Biochemist: The target is the RteC protein from Dysgonomonas: MYCQKAIVVIGIELSLLEKHFCHPERFIKEQTLKSNLYVIPRSKDLGIVALVEIAESLFLSKGILNSEGKPASRKQIANIFELMFNVSFGDIYKKADEIYRRKPFNLTKALDALKFLLSKESRRRDEL

The starting nanobody, numbered sequentially along its chain, is: QVQLVESGGGLVQPGGSLRLSCAASGSDSDYLIMGWYRQAPGKQRELVAHISFDGRTDYADSVKGRFTISRDNAKNTVYLQMNSLKPEDTAVYYCNEPPLFFDFDDDDEDLEDFSWGQGTQVTVSS

The predicted pose of the binder on its target:
Amino acid sequence: MYCQKAIVVIGIELSLLEKHFCHPERFIKEQTLKSNLYVIPRSKDLGIVALVEIAESLFLSKGILNSEGKPASRKQIANIFELMFNVSFGDIYKKADEIYRRKPFNLTKALDALKFLLSKESRRRDEL
Amino acid sequence: QVQLVESGGGLVQPGGSLRLSCAASGSDSDYLIMGWYRQAPGKQRELVAHISFDGRTDYADSVKGRFTISRDNAKNTVYLQMNSLKPEDTAVYYCNEPPLFFDFDDDDEDLEDFSWGQGTQVTVSS
């Protein structure tokens, strides 16, 4: 608990070692973390449907882990997206099922758009 | 804002062929997906075909097997090869680019959000 701004608080007596190894996030304080980010839920912009597709893809990767070191559930990943972007997906299992009912052309529409944007920026940088 | 210029329309007899072209130009090129719609007199604009940057395609049932959409990414140009033309294919054909995140499966999506060309007339008549 001494690693946060306790260094500042005890600026009088502090020995030389506090400068190296304070890690305040290990001792989480009571605070509310809120995002001020949002998306506009319209089809021509990145919106709720795109966020659900991204969250489902992350779930399938099995690379997002919970505190027990196991793959996080679809619901857990969705909850974080909802907090990050101040949106509601509603029933995430129903939303995920809707993805798999898409026509093949439309299955990965949001991921395709994001891949395209990244590739376009990479080409732009190569031309500098 | 993409600018789309169609060409290749005309008058053709039933069973004939035409090839439409759509040259895209403009800003940052949200050229991920391009397509063709058509509008017959007195009817609503309807999908004909669309193609993604990586070559995936989708067709209306009424044109499958007869029409082929393709693209040349180096020229930012999309083509519609129309074979075995029928009188019911008579329409103004519009090239389009939907918004980057457009949902083709959502009936509530607004086609006015598309970028549209001015259209090229195709007439199939004996």

Structural biologist: Every structure and outcome here is a computed prediction rather than a measurement.

Biochemist: The first variant changes binder aspartates 54 and 58, both in CDR2, to glutamate. Asp54 has no steady contact, and Asp58 rests on target Phe105. Keep or toss, binding-wise?

Structural biologist: Toss; predicted binding worsens. Glu54 forms a salt bridge with target Lys115, and Glu58 with Lys103. However, binder Arg56 loses its hydrogen bond to the target's Phe105 backbone, which may offset those gains. Neither substitution can be blamed alone.

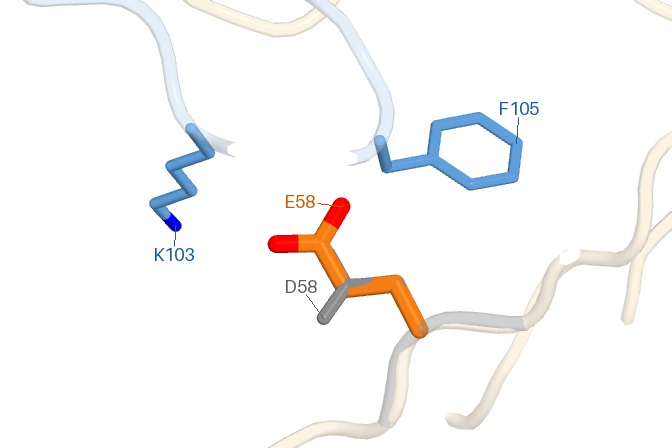
Aspartate 58 to glutamate beside target Lys103 and Phe105, with the old side chain gray, the new one orange and target residues blue. Dashes in these pictures mark polar contacts in a single prediction; the text counts only contacts that most of the models share.

Biochemist: Serine 52 to glutamate comes with phenylalanine 101 to asparagine, in CDR3. Ser52 touches target Phe105, while Phe101 lies against target Asp45, Leu46, Ala110 and Ala113. Does this undermine the starting design?

Structural biologist: Yes, severely: the prediction no longer settles on a reliable complex, so there are no contacts to read. A small polar asparagine probably suits that largely nonpolar patch poorly, though the glutamate could contribute.

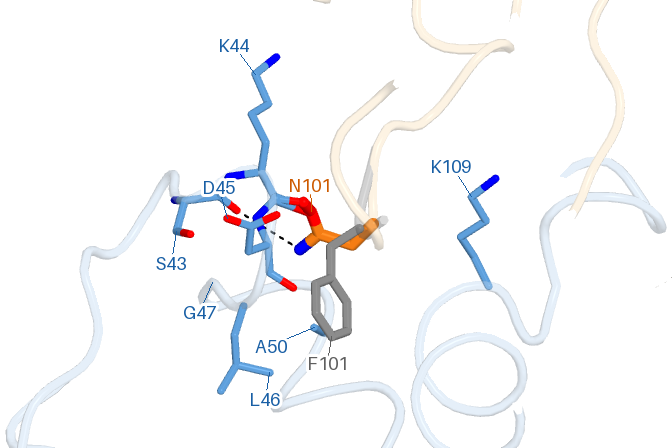
Phenylalanine 101 to asparagine, with target residues including Asp45, Leu46 and Ala50.

Biochemist: Binder Leu111, in CDR3, has no lasting target contact. What does leucine 111 to glutamate do to affinity?

Structural biologist: Reduces it, in the prediction. Glu111 makes no steady contact either, and binder Asp28 and Asp30 even gain salt bridges to target Lys120 and Arg123. The contacts don't explain the decline.

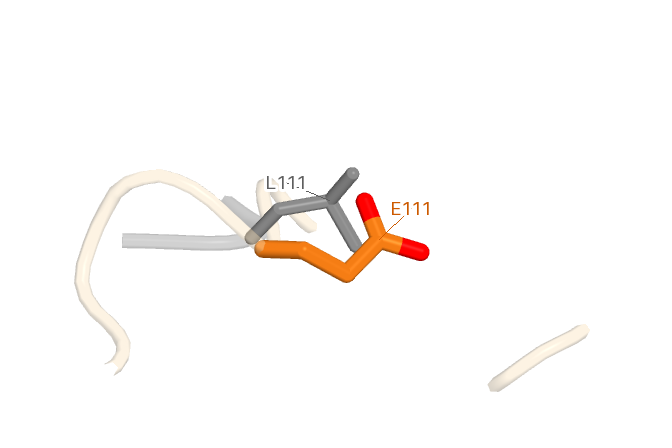
Leucine 111 to glutamate, with no target residue near enough to draw.

Biochemist: In CDR1, Leu32 sits against target Ala113 and Phe116. Leucine 32 to isoleucine: keep or toss?

Structural biologist: Toss; modelled binding is far worse. Ile32 touches target Asp112 and Phe116 but leaves Ala113, and binder Phe53 loses Phe116. Isoleucine branches closer to the backbone, which probably spoils the fit against this helix.

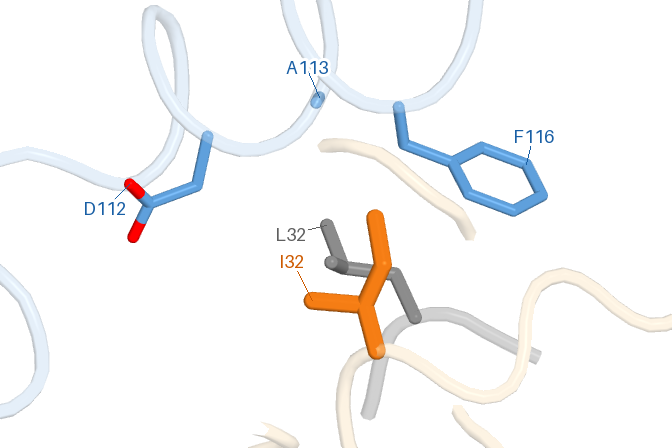
Leucine 32 to isoleucine, with target Asp112, Ala113 and Phe116.

Biochemist: In CDR3, take phenylalanine 102 to asparagine with aspartate 105 to proline. Phe102 makes a backbone hydrogen bond with target Ser43; Asp105 touches target Arg102 and hydrogen-bonds to Asn106. Does the pair undercut the starting design?

Structural biologist: No, it builds on it: predicted binding improves, making this the current lead. Asn102's backbone bonds to target Lys109, Pro105 only grazes target Glu98, and binder Phe101 now reaches target Leu114 and Leu117. The loop may settle so that Phe101 is better buried, but the credit belongs to the pair.

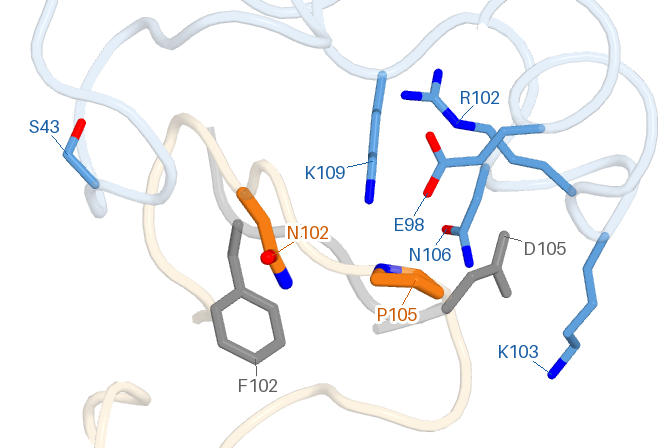
Phenylalanine 102 to asparagine and aspartate 105 to proline, with target residues including Ser43, Glu98, Asn106 and Lys109.

Biochemist: Binder Asp58 still rests on target Phe105. What does aspartate 58 to glutamate alone do to the current lead's affinity?

Structural biologist: The prediction raises it, so this becomes the current lead. Glu58 keeps Phe105 and adds a salt bridge to target Lys103, presumably because the extra carbon gives it the reach. That casts suspicion on Glu54 in the earlier pair, although the background differs.

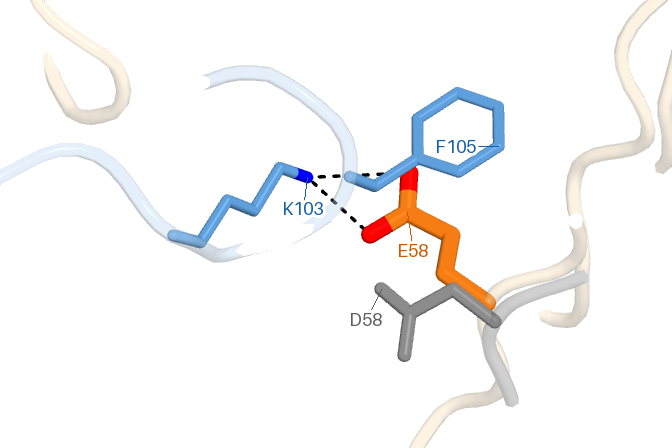
Aspartate 58 to glutamate, with target Lys103 and Phe105.

Biochemist: In CDR3, Asp106 hydrogen-bonds to target Asn106 and the backbone of target Lys103. Aspartate 106 to valine: keep or toss?

Structural biologist: Keep; computed binding improves, and this is now the current lead. Val106 lies against target Glu98 and Arg101, while binder Asp107 takes over the bond to the Lys103 backbone. Valine probably suits the nonpolar stems of those charged side chains, leaving the polar work to its neighbor.

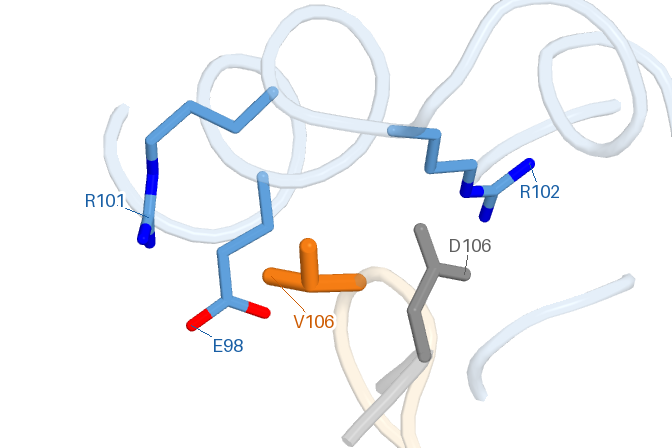
Aspartate 106 to valine near target Glu98, Arg101 and Arg102, with the old binder laid onto the new pose.

Biochemist: Binder Ser52 contacts target Phe105. Does serine 52 to glutamine undermine what the current lead does well?

Structural biologist: No, it keeps pace in predicted binding, and the current lead stays. Gln52 retains Phe105 and hydrogen-bonds to target Asp112, but binder Arg56 loses its bond to the Phe105 backbone. Gain and loss may simply cancel.

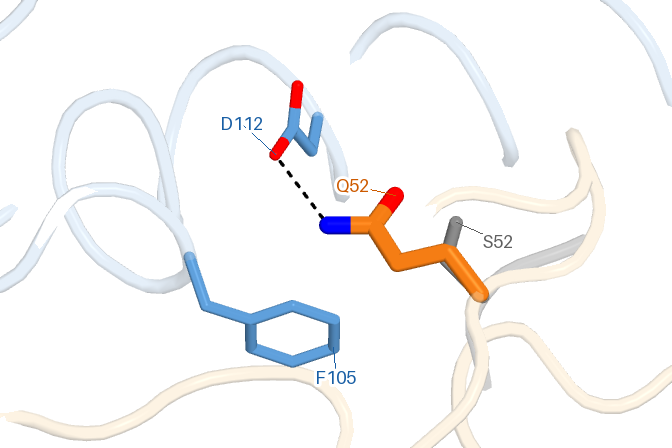
Serine 52 to glutamine, with target Phe105 and Asp112.

Biochemist: Binder Phe53 leans on target Phe116 and Arg123, and binder Phe101 on Asp45, Leu46, Ala113, Leu114 and Leu117. What do phenylalanine 53 to arginine and phenylalanine 101 to tyrosine together do to affinity?

Structural biologist: They reduce it sharply in the model. Arg53 keeps only Phe116, and Tyr101 trades target Ala113, Leu114 and Leu117 for Ala50 and Ala110. A hydroxyl may be unwelcome among those leucines, and target Arg123 may repel the new arginine; either could be responsible.

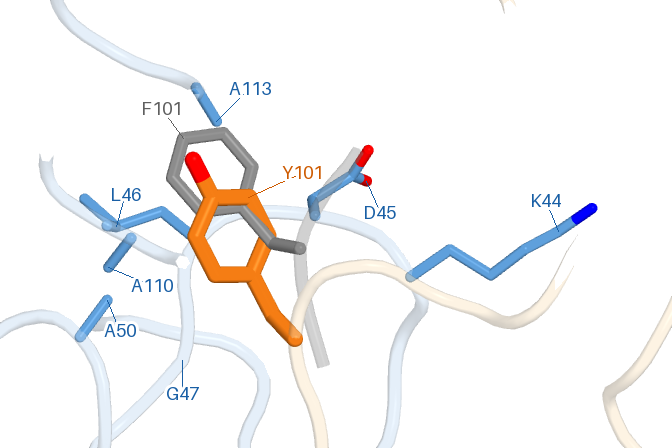
Phenylalanine 101 to tyrosine, with target residues including Asp45, Leu46, Ala50 and Ala110.

Biochemist: Binder Phe104 hydrogen-bonds through its backbone to target Lys109. Phenylalanine 104 to leucine: keep or toss?

Structural biologist: Either. Predicted binding is about the same, so the current lead stands. Leu104 makes the same backbone bond, which suggests the ring is dispensable.

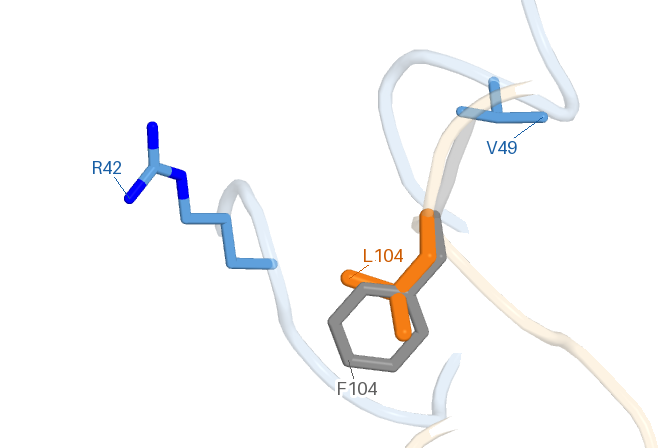
Phenylalanine 104 to leucine, with target Arg42 and Val49.

Biochemist: Binder Asp107 touches target Arg102 and hydrogen-bonds to target Asn106 and the Lys103 backbone. Does aspartate 107 to glutamate undermine the current lead?

Structural biologist: Yes, predicted binding falls steeply. Glu107 holds no steady contact, and binder residues 102 and 104 lose their bonds to target Lys109. The charge is unchanged, so the longer side chain probably cannot fit the same close hydrogen bonds.

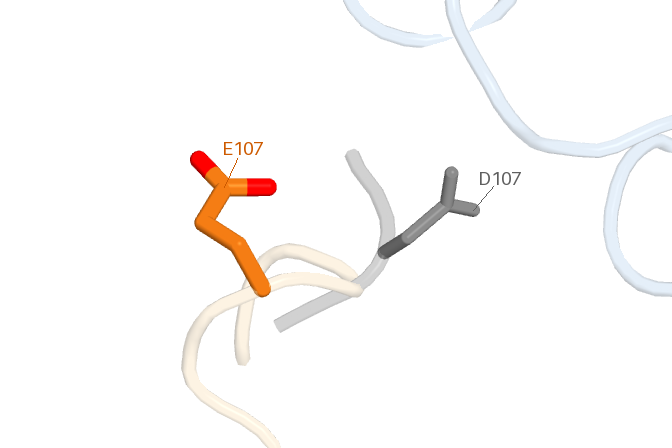
Aspartate 107 to glutamate, with the old binder laid onto the new pose and no target residue near enough to draw.

Biochemist: Binder Phe53 meets target Phe116 and Arg123, while binder Phe101 spans target Leu46, Leu114 and their neighbors. What happens to affinity with phenylalanine 53 to tyrosine plus phenylalanine 101 to histidine?

Structural biologist: It is predicted to drop a long way, and the pose shifts. Tyr53 loses Arg123, and His101 leaves the nonpolar patch for target Lys44 and Lys109. Histidine may be too polar for that patch, though the tyrosine's share is unresolved.

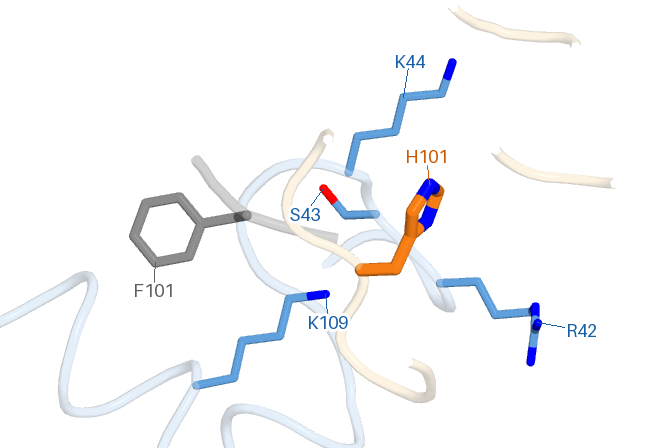
Phenylalanine 101 to histidine near target Lys44 and Lys109, with the old binder laid onto the new pose.

Biochemist: Binder Thr57 only brushes target Phe105, and Phe104 has its backbone bond to target Lys109. Threonine 57 to histidine with phenylalanine 104 to methionine: keep or toss?

Structural biologist: Either. Modelled binding is essentially unaffected, and the current lead remains. Both new residues make the same contacts as the old, so these side chains seem to matter little. As with Leu104, binder Asn102 loses its hydrogen bond to Lys109 without evident cost.

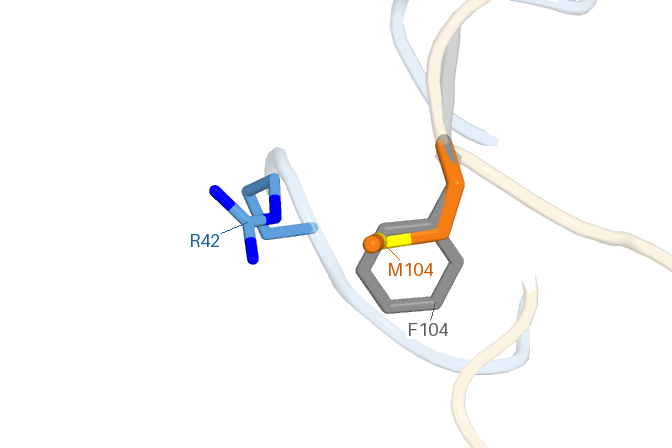
Phenylalanine 104 to methionine, with target Arg42.

Biochemist: In CDR3, Leu100 nestles against target Ala113 and Leu117. Does leucine 100 to phenylalanine undercut the current lead?

Structural biologist: Yes, heavily, by the prediction. Phe100 touches target Phe116 and Leu117, while binder Phe101 loses target Leu114 and Leu117. The bulkier ring appears to crowd its neighbor out of place.

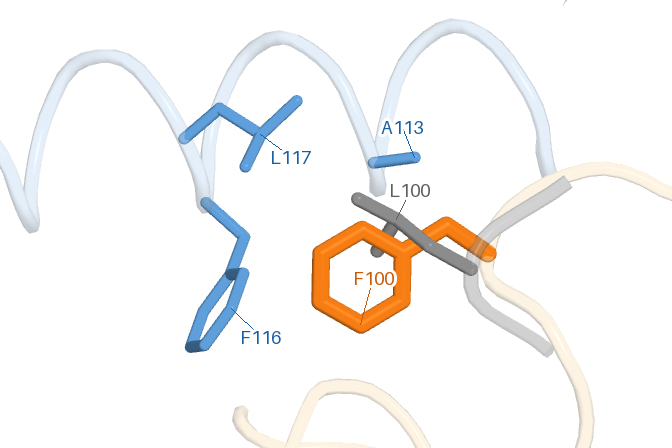
Leucine 100 to phenylalanine, with target Ala113, Phe116 and Leu117.

Biochemist: Binder Phe53 lies against target Phe116 and Arg123. What does phenylalanine 53 to leucine alone do to affinity?

Structural biologist: Computed affinity falls greatly, and the pose moves. Leu53 touches target Ala113 and Phe116 but misses Arg123. Binder Leu32 loses target Asp112 and Ala113, and binder Asp54 ends up near the like-charged Asp112. Phenylalanine's size and flat shape probably help hold this arrangement.

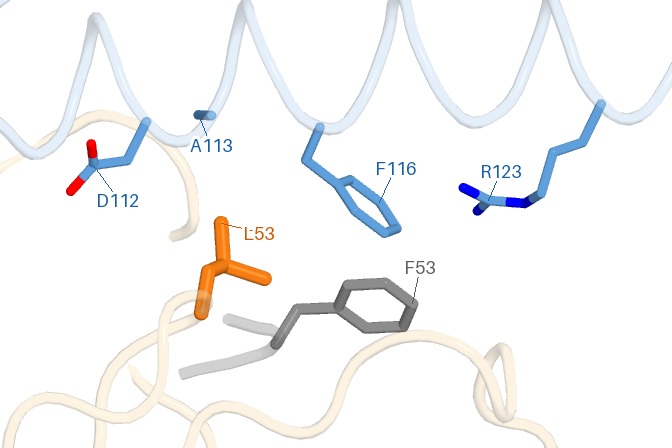
Phenylalanine 53 to leucine, with target Asp112, Ala113, Phe116 and Arg123.

Biochemist: Which design comes out best overall?

Structural biologist: The one carrying Glu58, Asn102, Pro105 and Val106. Its modelled interface is confident, and it is predicted to bind far better than the start: QVQLVESGGGLVQPGGSLRLSCAASGSDSDYLIMGWYRQAPGKQRELVAHISFDGRTEYADSVKGRFTISRDNAKNTVYLQMNSLKPEDTAVYYCNEPPLFNDFPVDDEDLEDFSWGQGTQVTVSS

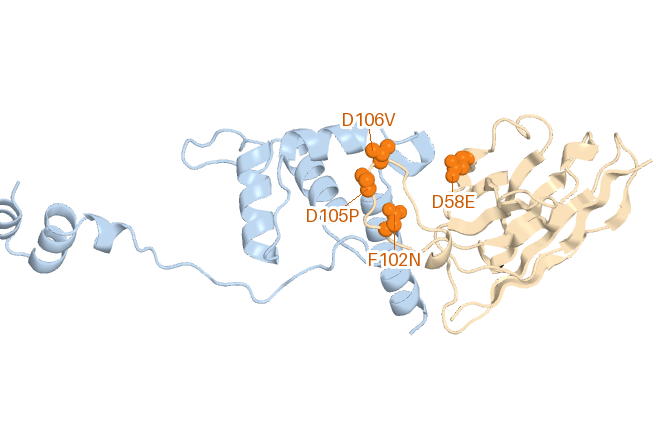
The final complex, with the target pale blue, the binder pale orange and side chains that differ from the start as orange spheres.

Biochemist: So what does this target want from a binder?

Structural biologist: The predictions favor precisely shaped nonpolar side chains along the target helix bearing Ala113, Phe116 and Leu117: binder Leu32, Phe53, Leu100 and Phe101. Every variant altering one of them is predicted to fare far worse, although Phe101 only changes in pairs. Target Phe105 is surrounded by binder Ile33, His50, Ser52 and Glu58.

For polar contacts, the predictions favor the right length: glutamate at binder position 58 to reach target Lys103, but aspartate at 107 for the Lys103 backbone. Binder Arg56 pairs with target Asp112, and binder Asp103 bonds to the target's backbone around Arg42 and Val49, though neither is varied. In the models, the binder does better with Asn102 and Pro105 together and valine at 106, while positions 52, 57 and 104 tolerate some change.

The predictions argue against reshaping the nonpolar core, making it more polar, or assuming that an extra salt bridge always raises predicted affinity.